Binding a DUF3795 domain-containing protein with an antibody Fv

The site on this DUF3795 domain-containing protein posed a mixed chemical problem. Aromatic and aliphatic side chains lay among lysines, arginines and exposed backbone, so a binder had to cover nonpolar surface without stranding polar groups away from water. All structures and binding effects here were computed rather than measured, and may be mistaken.

Target sequence: MNTELLAPCGLYCGVCGVYMTSRDNNQKLKDKLANAYGVTPEQIACKGCLSDEKFVYCQACGIRTCVMEKNYEGCHQCKDFPCKLIDDFPVPVGKKVILRSVPARKKLGTEKWVEEEENRYRCPHCSDQLFRGSRRCGSCKELVETD

Starting Fv: VH: EVQLQESGPSLVKPSQTLSLTCSVTGDLDIDVYYSWIRKFPGNKLEYMGYIDYGGDTYYHPSLKSRISITRDTSKNQYYLQLNSVTTEDTATYYCARFLPNYWGQGTSVTVSS VL: DIVLTQSPATLSVTPGDSVSLSCRASQSVGLSLHWYQQKSHESPRLLIKYVPFSSSGIPSRFSGSGSGTDFTLSINSVETEDFGMYFCQQLLHYPWTFGGGTKLEIK

Predicted structure:
Amino acid sequence: MNTELLAPCGLYCGVCGVYMTSRDNNQKLKDKLANAYGVTPEQIACKGCLSDEKFVYCQACGIRTCVMEKNYEGCHQCKDFPCKLIDDFPVPVGKKVILRSVPARKKLGTEKWVEEEENRYRCPHCSDQLFRGSRRCGSCKELVETD
Amino acid sequence: EVQLQESGPSLVKPSQTLSLTCSVTGDLDIDVYYSWIRKFPGNKLEYMGYIDYGGDTYYHPSLKSRISITRDTSKNQYYLQLNSVTTEDTATYYCARFLPNYWGQGTSVTVSS
Amino acid sequence: DIVLTQSPATLSVTPGDSVSLSCRASQSVGLSLHWYQQKSHESPRLLIKYVPFSSSGIPSRFSGSGSGTDFTLSINSVETEDFGMYFCQQLLHYPWTFGGGTKLEIK
């Protein structure tokens, strides 16, 4: 289990499009995500939220900073969850996922939670890995609903 | 390339419903949200609300009682409905794709008798 | 609601001048502030996102700075195509709000 992917906010980095694209060096998806997120393809680079190389939008994350200052592993250990930082999360699908995922990590424990997050993002038609926020499977081209 | 185009009436009478369509081409198959934003005479911008691919919406509190944002994912179209308009709803209406800045051309709507 | 106050309301300059446009927030918005340009008869164009990051394809003469409540858009060596309206927008707290704009015009 790669502990650098264990995002405190519950947005598991192992199914993040930026991480997966960087890991796989997938130039077509790099170009697509760069367009969607308003960055350059070269900026689609990430080794995980808790790593030394983070995607540009993740470098100054208030949620990660809060969790680290409280000496927690994640928001699942915080009695104030969901807090104002979560309520005002600026990406609606991301907020929706956080509100599901943090309680799931608390209930299941981290290892089981990772398995469940990876399994959740599988194409129902061909079983290939999806990334969070994808509306279409890259392999079979069928429309998908991930969240 | 992603393009957004607003369409709908340029003139609406007071008390009627304003209905606008945003047509999207060049879709990226990434779940992002689409917004309606309007610019009043005098250059004031107002963020009206958004809808995401799953159909979840946000509406500006001052509009909540009379606004509806919907979508048809098969047509890749997003709709604004604003009920009970007054002359104060006269504005240029934009659809926009949030995350990158993709704005439509805007459509000018006048509310008058 | 968070009020964004832009100053000056109008800025008259000669091409080649360097300028700074101010945006002040009524409460802290962290780094969650965007800058837009809107020229006559055009749609808004995103210049700076989540200060200080430039949007793709934006000339290097544009830069954003600041945090919290005080933000600046800088234009080094204004070009003739830069004249128009400039707006700031905050995205930290709902409702998301825009500033009243600064008009950059030829002197």
């Amino acid at each position: 289990m790669n502990t650098e992917l264990l995002a405190p906010c519950g947005l598991y980095c192992g199914v993040c499009g930026v991480y997966m694209t960087s890991r796989d060096n997938n130039q077509k998806l790099k170009d697509k995500l760069a367009n969607a997120y308003g960055v350059t393809p070269e900026q689609i680079a990430c080794k995980g939220c808790l790593s030394d190389e983070k995607f540009v939008y993740c470098q100054a994350c208030g949620i990660r900073t809060c969790v680290m200052e409280k000496n927690y592993e994640g928001c699942h250990q915080c009695k104030d969850f969901p807090c104002k930082l979560i309520d005002d999360f600026p990406v609606p699908v991301g907020k929706k996922v956080i509100l599901r995922s943090v309680p799931a990590r608390k209930k299941l424990g981290t290892e089981k939670w990772v398995e469940e997050e990876e399994n959740r993002y599988r194409c129902p038609h061909c079983s290939d890995q999806l990334f969070r926020g994808s509306r279409r499977c890259g392999s079979c081209k069928e429309l998908v609903e991930t969240d | 390339e992603v393009q957004l185009q607003e369409s709908g009436p340029s003139l609406v009478k007071p008390s009627q419903t304003l209905s606008l369509t945003c047509s999207v081409t060049g879709d990226l198959d990434i779940d992002v949200y689409y917004s309606w934003i309007r610019k009043f005479p005098g250059n004031k911008l107002e963020y009206m609300g958004y809808i995401d691919y799953g159909g979840d919406t946000y509406y500006h509190p001052s509009l909540k009682s009379r606004i509806s944002i919907t979508r048809d994912t098969s047509k890749n179209q997003y709709y604004l409905q604003l009920n009970s308009v007054t002359t104060e709803d006269t504005a240029t209406y934009y659809c926009a794709r949030f995350l990158p800045n993709y704005w439509g051309q805007g459509t000018s709507v006048t509310v008058s008798s | 609601d968070i009020v964004l106050t832009q100053s000056p309301a109008t800025l008259s300059v000669t091409p080649g001048d360097s300028v700074s446009l101010s945006c002040r927030a009524s409460q802290s918005v962290g780094l969650s502030l965007h800058w837009y340009q809107q020229k006559s008869h055009e749609s808004p164009r995103l210049l700076i996102k989540y200060v200080p990051f430039s949007s793709s394809g934006i000339p290097s003469r544009f830069s954003g700075s600041g945090s919290g409540t005080d933000f600046t858009l800088s234009i080094n060596s204004v070009e003739t195509e830069d004249f128009g309206m400039y707006f700031c927008q905050q995205l930290l707290h709902y409702p998301w709000t825009f500033g009243g704009g600064t008009k950059l015009e030829i002197k």

Numbering runs sequentially along each chain. Binder residues carry the prefix VH or VL, and all others belong to the target. Each round was compared with the working design, the best found up to then.

Round 1. VH D29G was paired with VH L99I. The aspartate, in CDR-H1, had formed a salt bridge with R136 and a backbone hydrogen bond with R135, while the CDR-H3 leucine had grazed Y37. Predicted binding was greatly reduced, and both swaps were dropped. Glycine kept the backbone bond but lost R136, and isoleucine made no lasting contact. Lost charge pairing was a plausible cause, though neither swap was tested alone.

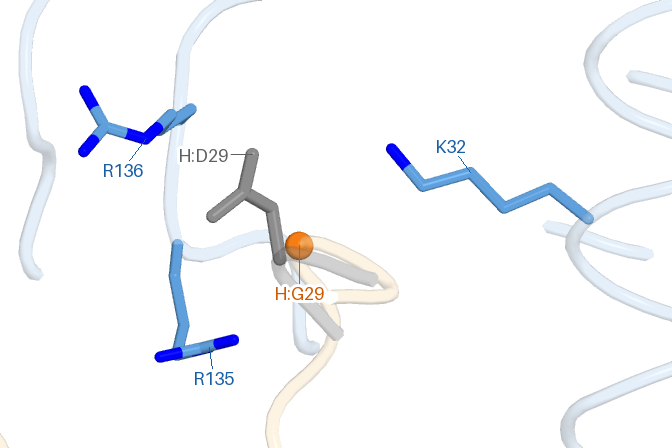
VH D29G near target K32, R135 and R136, with the old side chain in gray, the new in orange and target residues in blue. In every panel, a dashed line is a polar contact in that particular model; the discussion ignores those that don't recur across predictions.

Round 2. The swaps were VH I30W, VH P100D and VL H93N. VH I30 had nestled against K32, L33, A36 and F131, VH P100 had lacked a regular partner, and VL H93 had hydrogen-bonded to D88. The variant was predicted to bind far more weakly and was discarded. It could not be placed reliably on the target, so its contacts explained nothing, although tryptophan may have been too bulky for the isoleucine's niche.

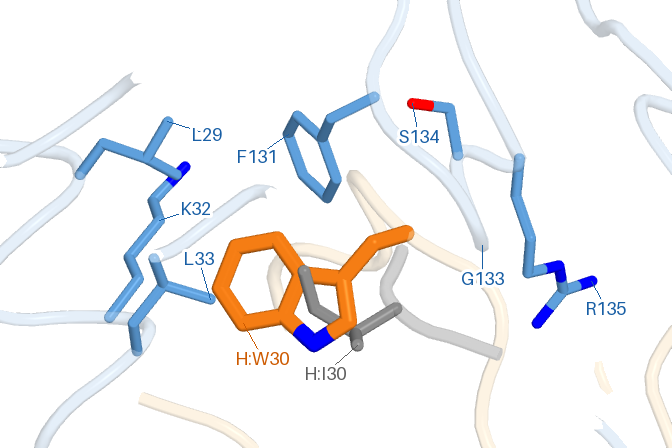
VH I30W with target K32, L33, F131 and R135.

Round 3. VH D31S altered a CDR-H1 residue that had rested against G133 and R135, bonding backbone to backbone with G133. This was computed to be unfavorable, and aspartate stayed. Serine added a hydrogen bond to the G133 backbone but let go of R135. The extra bond apparently could not replace a negative charge beside an arginine-bearing loop.

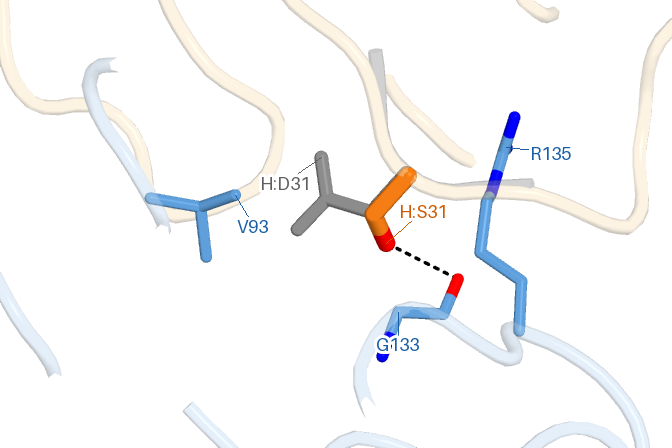
VH D31S beside target V93, G133 and R135.

Round 4. VH N101I replaced a CDR-H3 asparagine that had no persistent contact with the target. Predicted binding was improved, and the variant became the working design. Isoleucine lay against Y37 and G38, probably helping by covering nonpolar surface that the polar amide had left unused.

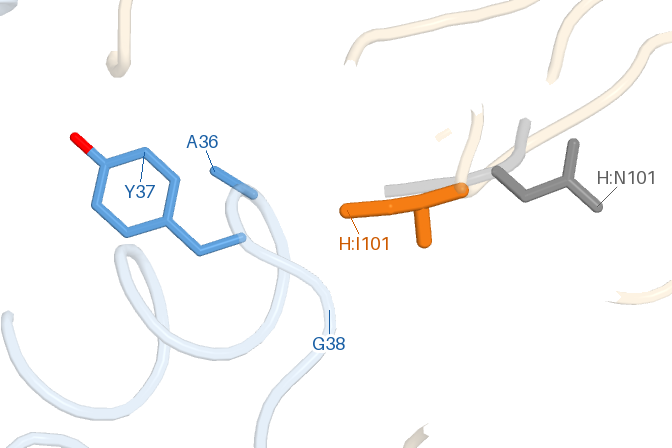
VH N101I alongside target A36, Y37 and G38.

Round 5. VH I101H changed that same residue on Y37 and G38, while VL W96Y changed a CDR-L3 tryptophan lying against P90. The pair was predicted to be highly damaging and was not kept. Histidine hydrogen-bonded to the N35 backbone but left Y37, and tyrosine only brushed P90. Backbone bonds from VH L28 to R135 and VH Y102 to N35 also disappeared. Poorer nonpolar coverage at either position could have been responsible.

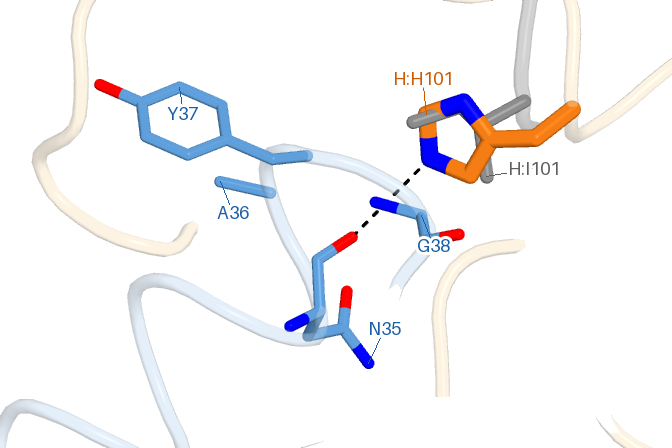
VH I101H near target N35, Y37 and G38.

Round 6. VL G30L added a side chain at a CDR-L1 position that had been out of steady reach of the target. Predicted binding was essentially unchanged, so glycine remained. Leucine merely skimmed G62, and elsewhere VL S56 met V39. The added bulk seemed to find too little surface to matter.

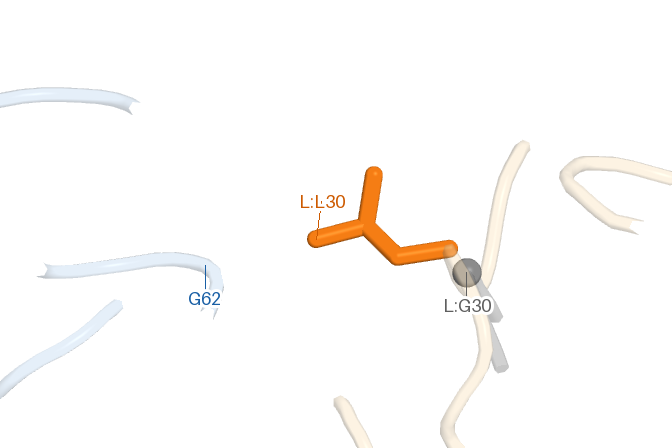
VL G30L near target G62.

Round 7. VH D56S, VH I101P and VL L31E came together. The old residues had, respectively, formed a salt bridge with K96, covered Y37 and G38, and leaned on A60. The combination was computed to be strongly unfavorable and was rejected. Serine and glutamate hardly reached their former partners, and proline lost its hold, although neighboring VH P100 moved onto Y37 and G38. With charge pairing and packing eroded together, no one swap could be blamed.

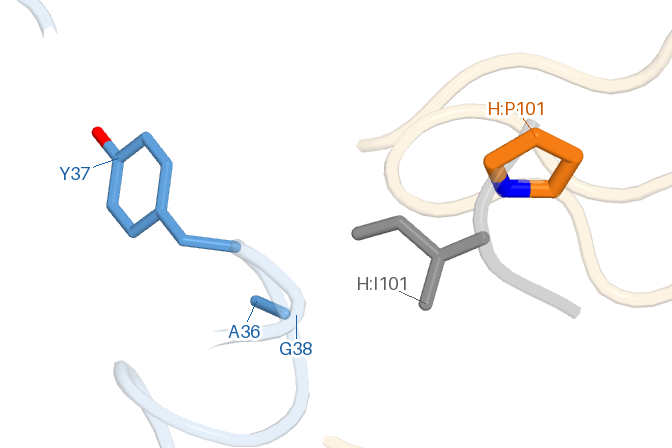
VH I101P beside target A36, Y37 and G38.

Round 8. VH L28S accompanied VL F53Y. The leucine's backbone had hydrogen-bonded to R135, and the CDR-L2 phenylalanine had touched V56 and Q59. These swaps were predicted to be tolerated, without displacing the working design. Serine sat loosely by K32 and A36, tyrosine retained only V56, and VH D27 traded its salt bridge from K32 to R135. Such alternative partners may have cushioned the losses.

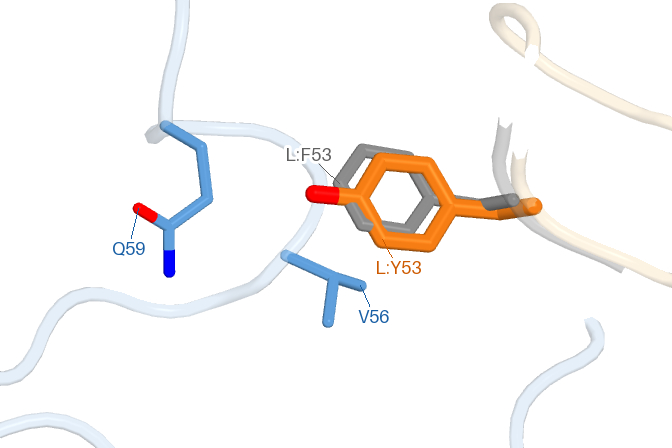
VL F53Y with target V56 and Q59.

Round 9. VH Y50V and VH Y53I replaced CDR-H2 tyrosines that had rested on P92 and R135, respectively. Predicted binding stayed about level, and the tyrosines were retained. Each smaller side chain reached the same partner, suggesting that nonpolar contact sufficed here without an aromatic ring.

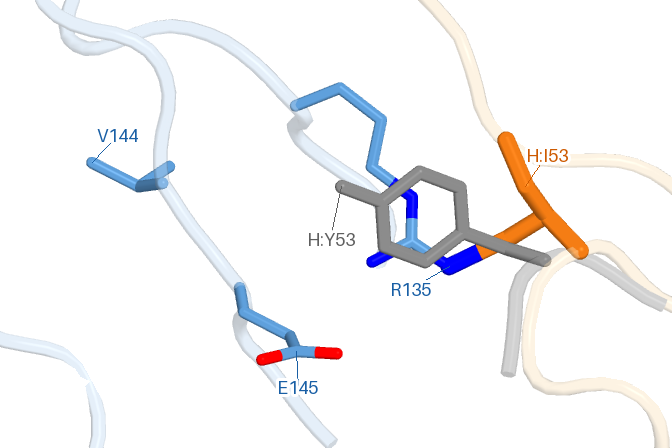
VH Y53I near target R135, V144 and E145.

Round 10. VH V32I lengthened a CDR-H1 side chain touching Y37, and VL P52K replaced a CDR-L2 proline with no regular target contact. The variant was predicted to bind more tightly, and both swaps entered the working design. Neither new residue held the target steadily, so direct contacts did not explain the gain. CDR-H1 did rearrange: VH D27 switched from K32 to R135, VH D29 lost a salt bridge to K32, and VH L28 moved its backbone bond from R135 to K32 and met N35. The benefit may have been indirect.

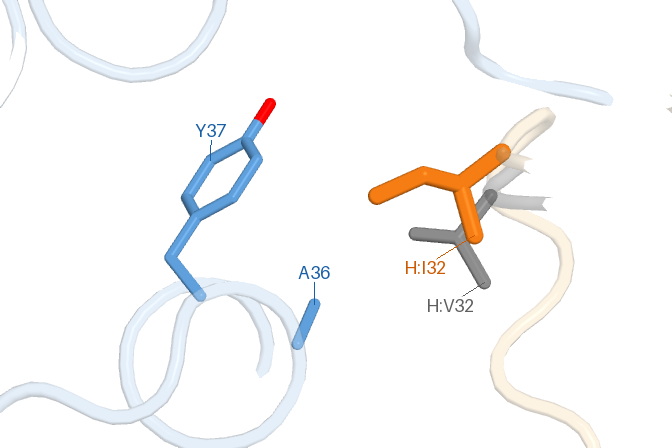
VH V32I near target A36 and Y37.

Round 11. VH F98Y and VH P100L in CDR-H3 were combined with the reversal VL K52P. The phenylalanine had lain against Y37 and Y57, while the other residues had stood clear of the target. The set was predicted to be advantageous and was carried forward. Tyrosine additionally reached V91, while the new leucine and proline remained without partners. VH R97 met A36, VH L99 met Y57 and VH Y53 hydrogen-bonded to R135, though VL Y94 lost a bond to the F89 backbone. Better seating of CDR-H3 was a likely reason, with credit unassigned among the swaps.

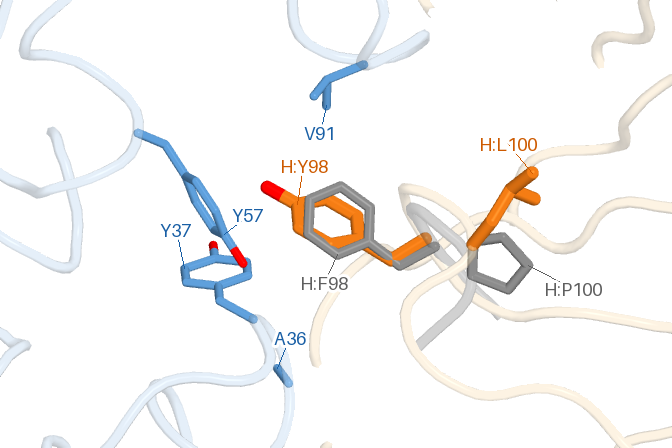
VH F98Y and VH P100L with target A36, Y37, Y57 and V91.

Round 12. The swaps were VH L28T, VH Y98F and VL G30L. VH L28 had contacted K32, N35 and A36, VH Y98 had spanned Y37, Y57 and V91, and VL G30 had no steady partner. Predicted binding barely moved, and none was adopted. Phenylalanine preserved the tyrosine's packing, threonine touched K32 and bonded through its backbone to R135, and leucine again skimmed G62. VH I30 gained A36 and Y37, perhaps offsetting the loss of the VH Y53 hydrogen bond.

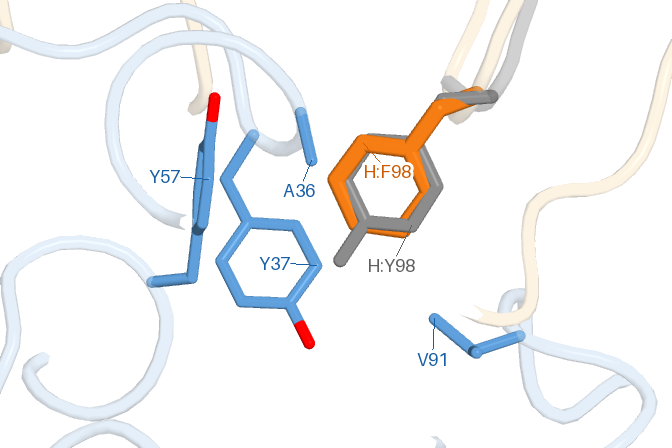
VH Y98F among target A36, Y37, Y57 and V91.

Round 13. VH L28T and VH Y98F were tried without the VL swap, again replacing the leucine by K32, N35 and A36 and the tyrosine on Y37, Y57 and V91. They were computed to be roughly neutral, leaving the working design in place. Threonine made only the backbone bond to R135, and phenylalanine kept the same partners. The ring at VH 98 therefore seemed more important than its hydroxyl.

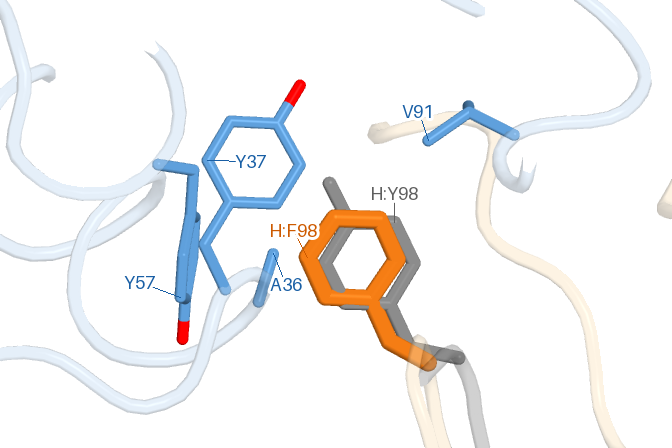
VH Y98F and the surrounding target residues Y37, Y57 and V91.

Round 14. VH Y98F was next joined by VH I101P. The tyrosine had covered Y37, Y57 and V91, and the isoleucine Y37. Predicted binding fell sharply, and the pair was set aside. Proline touched only G38, phenylalanine shifted to A36 and Y37, VH L99 left P90, and VL Y94 lost its backbone bond to D88. Since phenylalanine had been tolerated in rounds 12 and 13, proline was the likelier cause, perhaps by uncovering Y37 and constraining the loop.

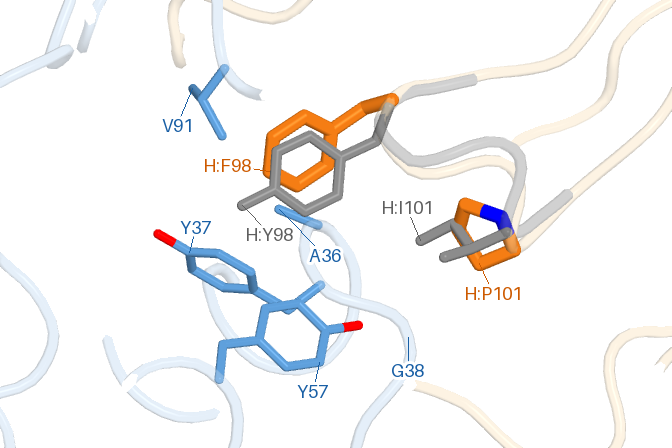
VH Y98F and VH I101P near target Y37, G38, Y57 and V91.

Round 15. VH Y33G came with VL L31F and VL L92F. The CDR-H1 tyrosine had hydrogen-bonded to the P90 backbone and rested on P92, VL L31 had touched A60, and VL L92 in CDR-L3 had brushed L85 and D88. Weaker binding was predicted, so the swaps were dropped. The phenylalanines settled on A60 and L85, but glycine made no contact, and the VH Y53 bond to R135 and VL Y94 bond to D88 vanished. The new rings probably could not repay the missing tyrosine.

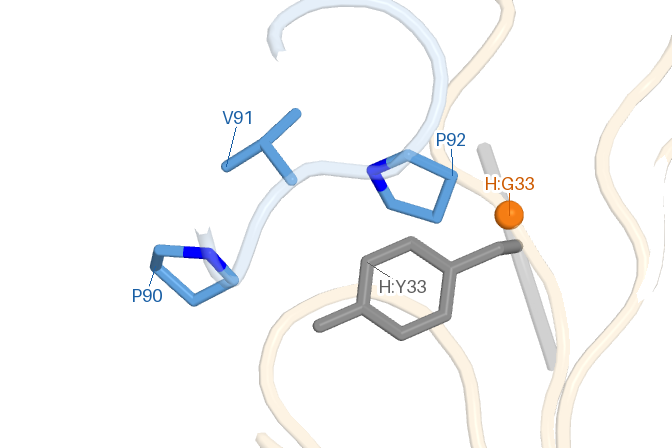
VH Y33G beside target P90, V91 and P92.

Round 16. VH D56E lengthened the CDR-H2 aspartate paired with K96, and VL L92H replaced the leucine at the edge of L85 and D88. Predicted binding was reduced, and neither was kept. Glutamate lost K96 despite having the same charge, histidine stayed marginal, and VL Y94 again lost its bond to D88. The salt bridge may have depended on side-chain length, although the histidine could also have contributed.

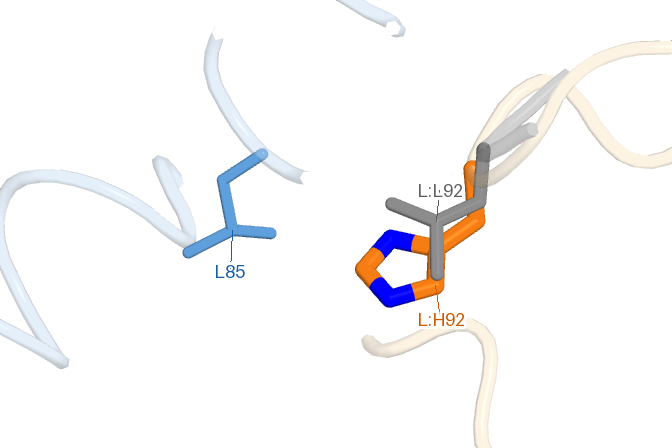
VL L92H near target L85.

The best design overall came from round 11. It carried VH V32I, VH F98Y, VH P100L and VH N101I with the original VL, had a confidently modelled interface, and was predicted to bind much more tightly than the starting Fv.

Final Fv: VH: EVQLQESGPSLVKPSQTLSLTCSVTGDLDIDIYYSWIRKFPGNKLEYMGYIDYGGDTYYHPSLKSRISITRDTSKNQYYLQLNSVTTEDTATYYCARYLLIYWGQGTSVTVSS VL: DIVLTQSPATLSVTPGDSVSLSCRASQSVGLSLHWYQQKSHESPRLLIKYVPFSSSGIPSRFSGSGSGTDFTLSINSVETEDFGMYFCQQLLHYPWTFGGGTKLEIK

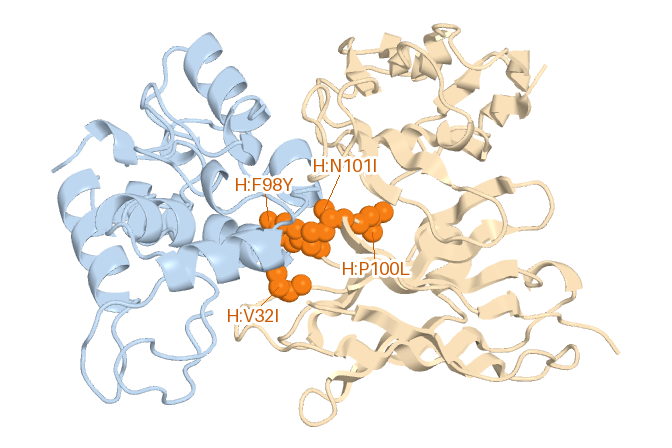
The final complex, with the target in pale blue, the binder in pale orange and side chains that differ from the start as orange spheres.

The predictions favored nonpolar coverage of Y37, Y57 and the P90–P92 stretch, bordered by charge pairing. Isoleucine at VH 101 was the only gain traced to a single swap, and an aromatic ring at VH 98 spanned Y37, Y57 and V91. Aspartate was preferred to serine at VH 31. Evidence from combined swaps also supported aspartates at VH 29 and VH 56, facing R136 and K96, along with VH I30 by F131, VH Y33 on P92 and VL W96 on P90. VH 28, VH 50, VH 53, VL 30 and VL 53 appeared more permissive. The predictions argued against proline or histidine at VH 101, tryptophan at VH 30 and glycine at VH 29 or VH 33, though each was seen only alongside other swaps.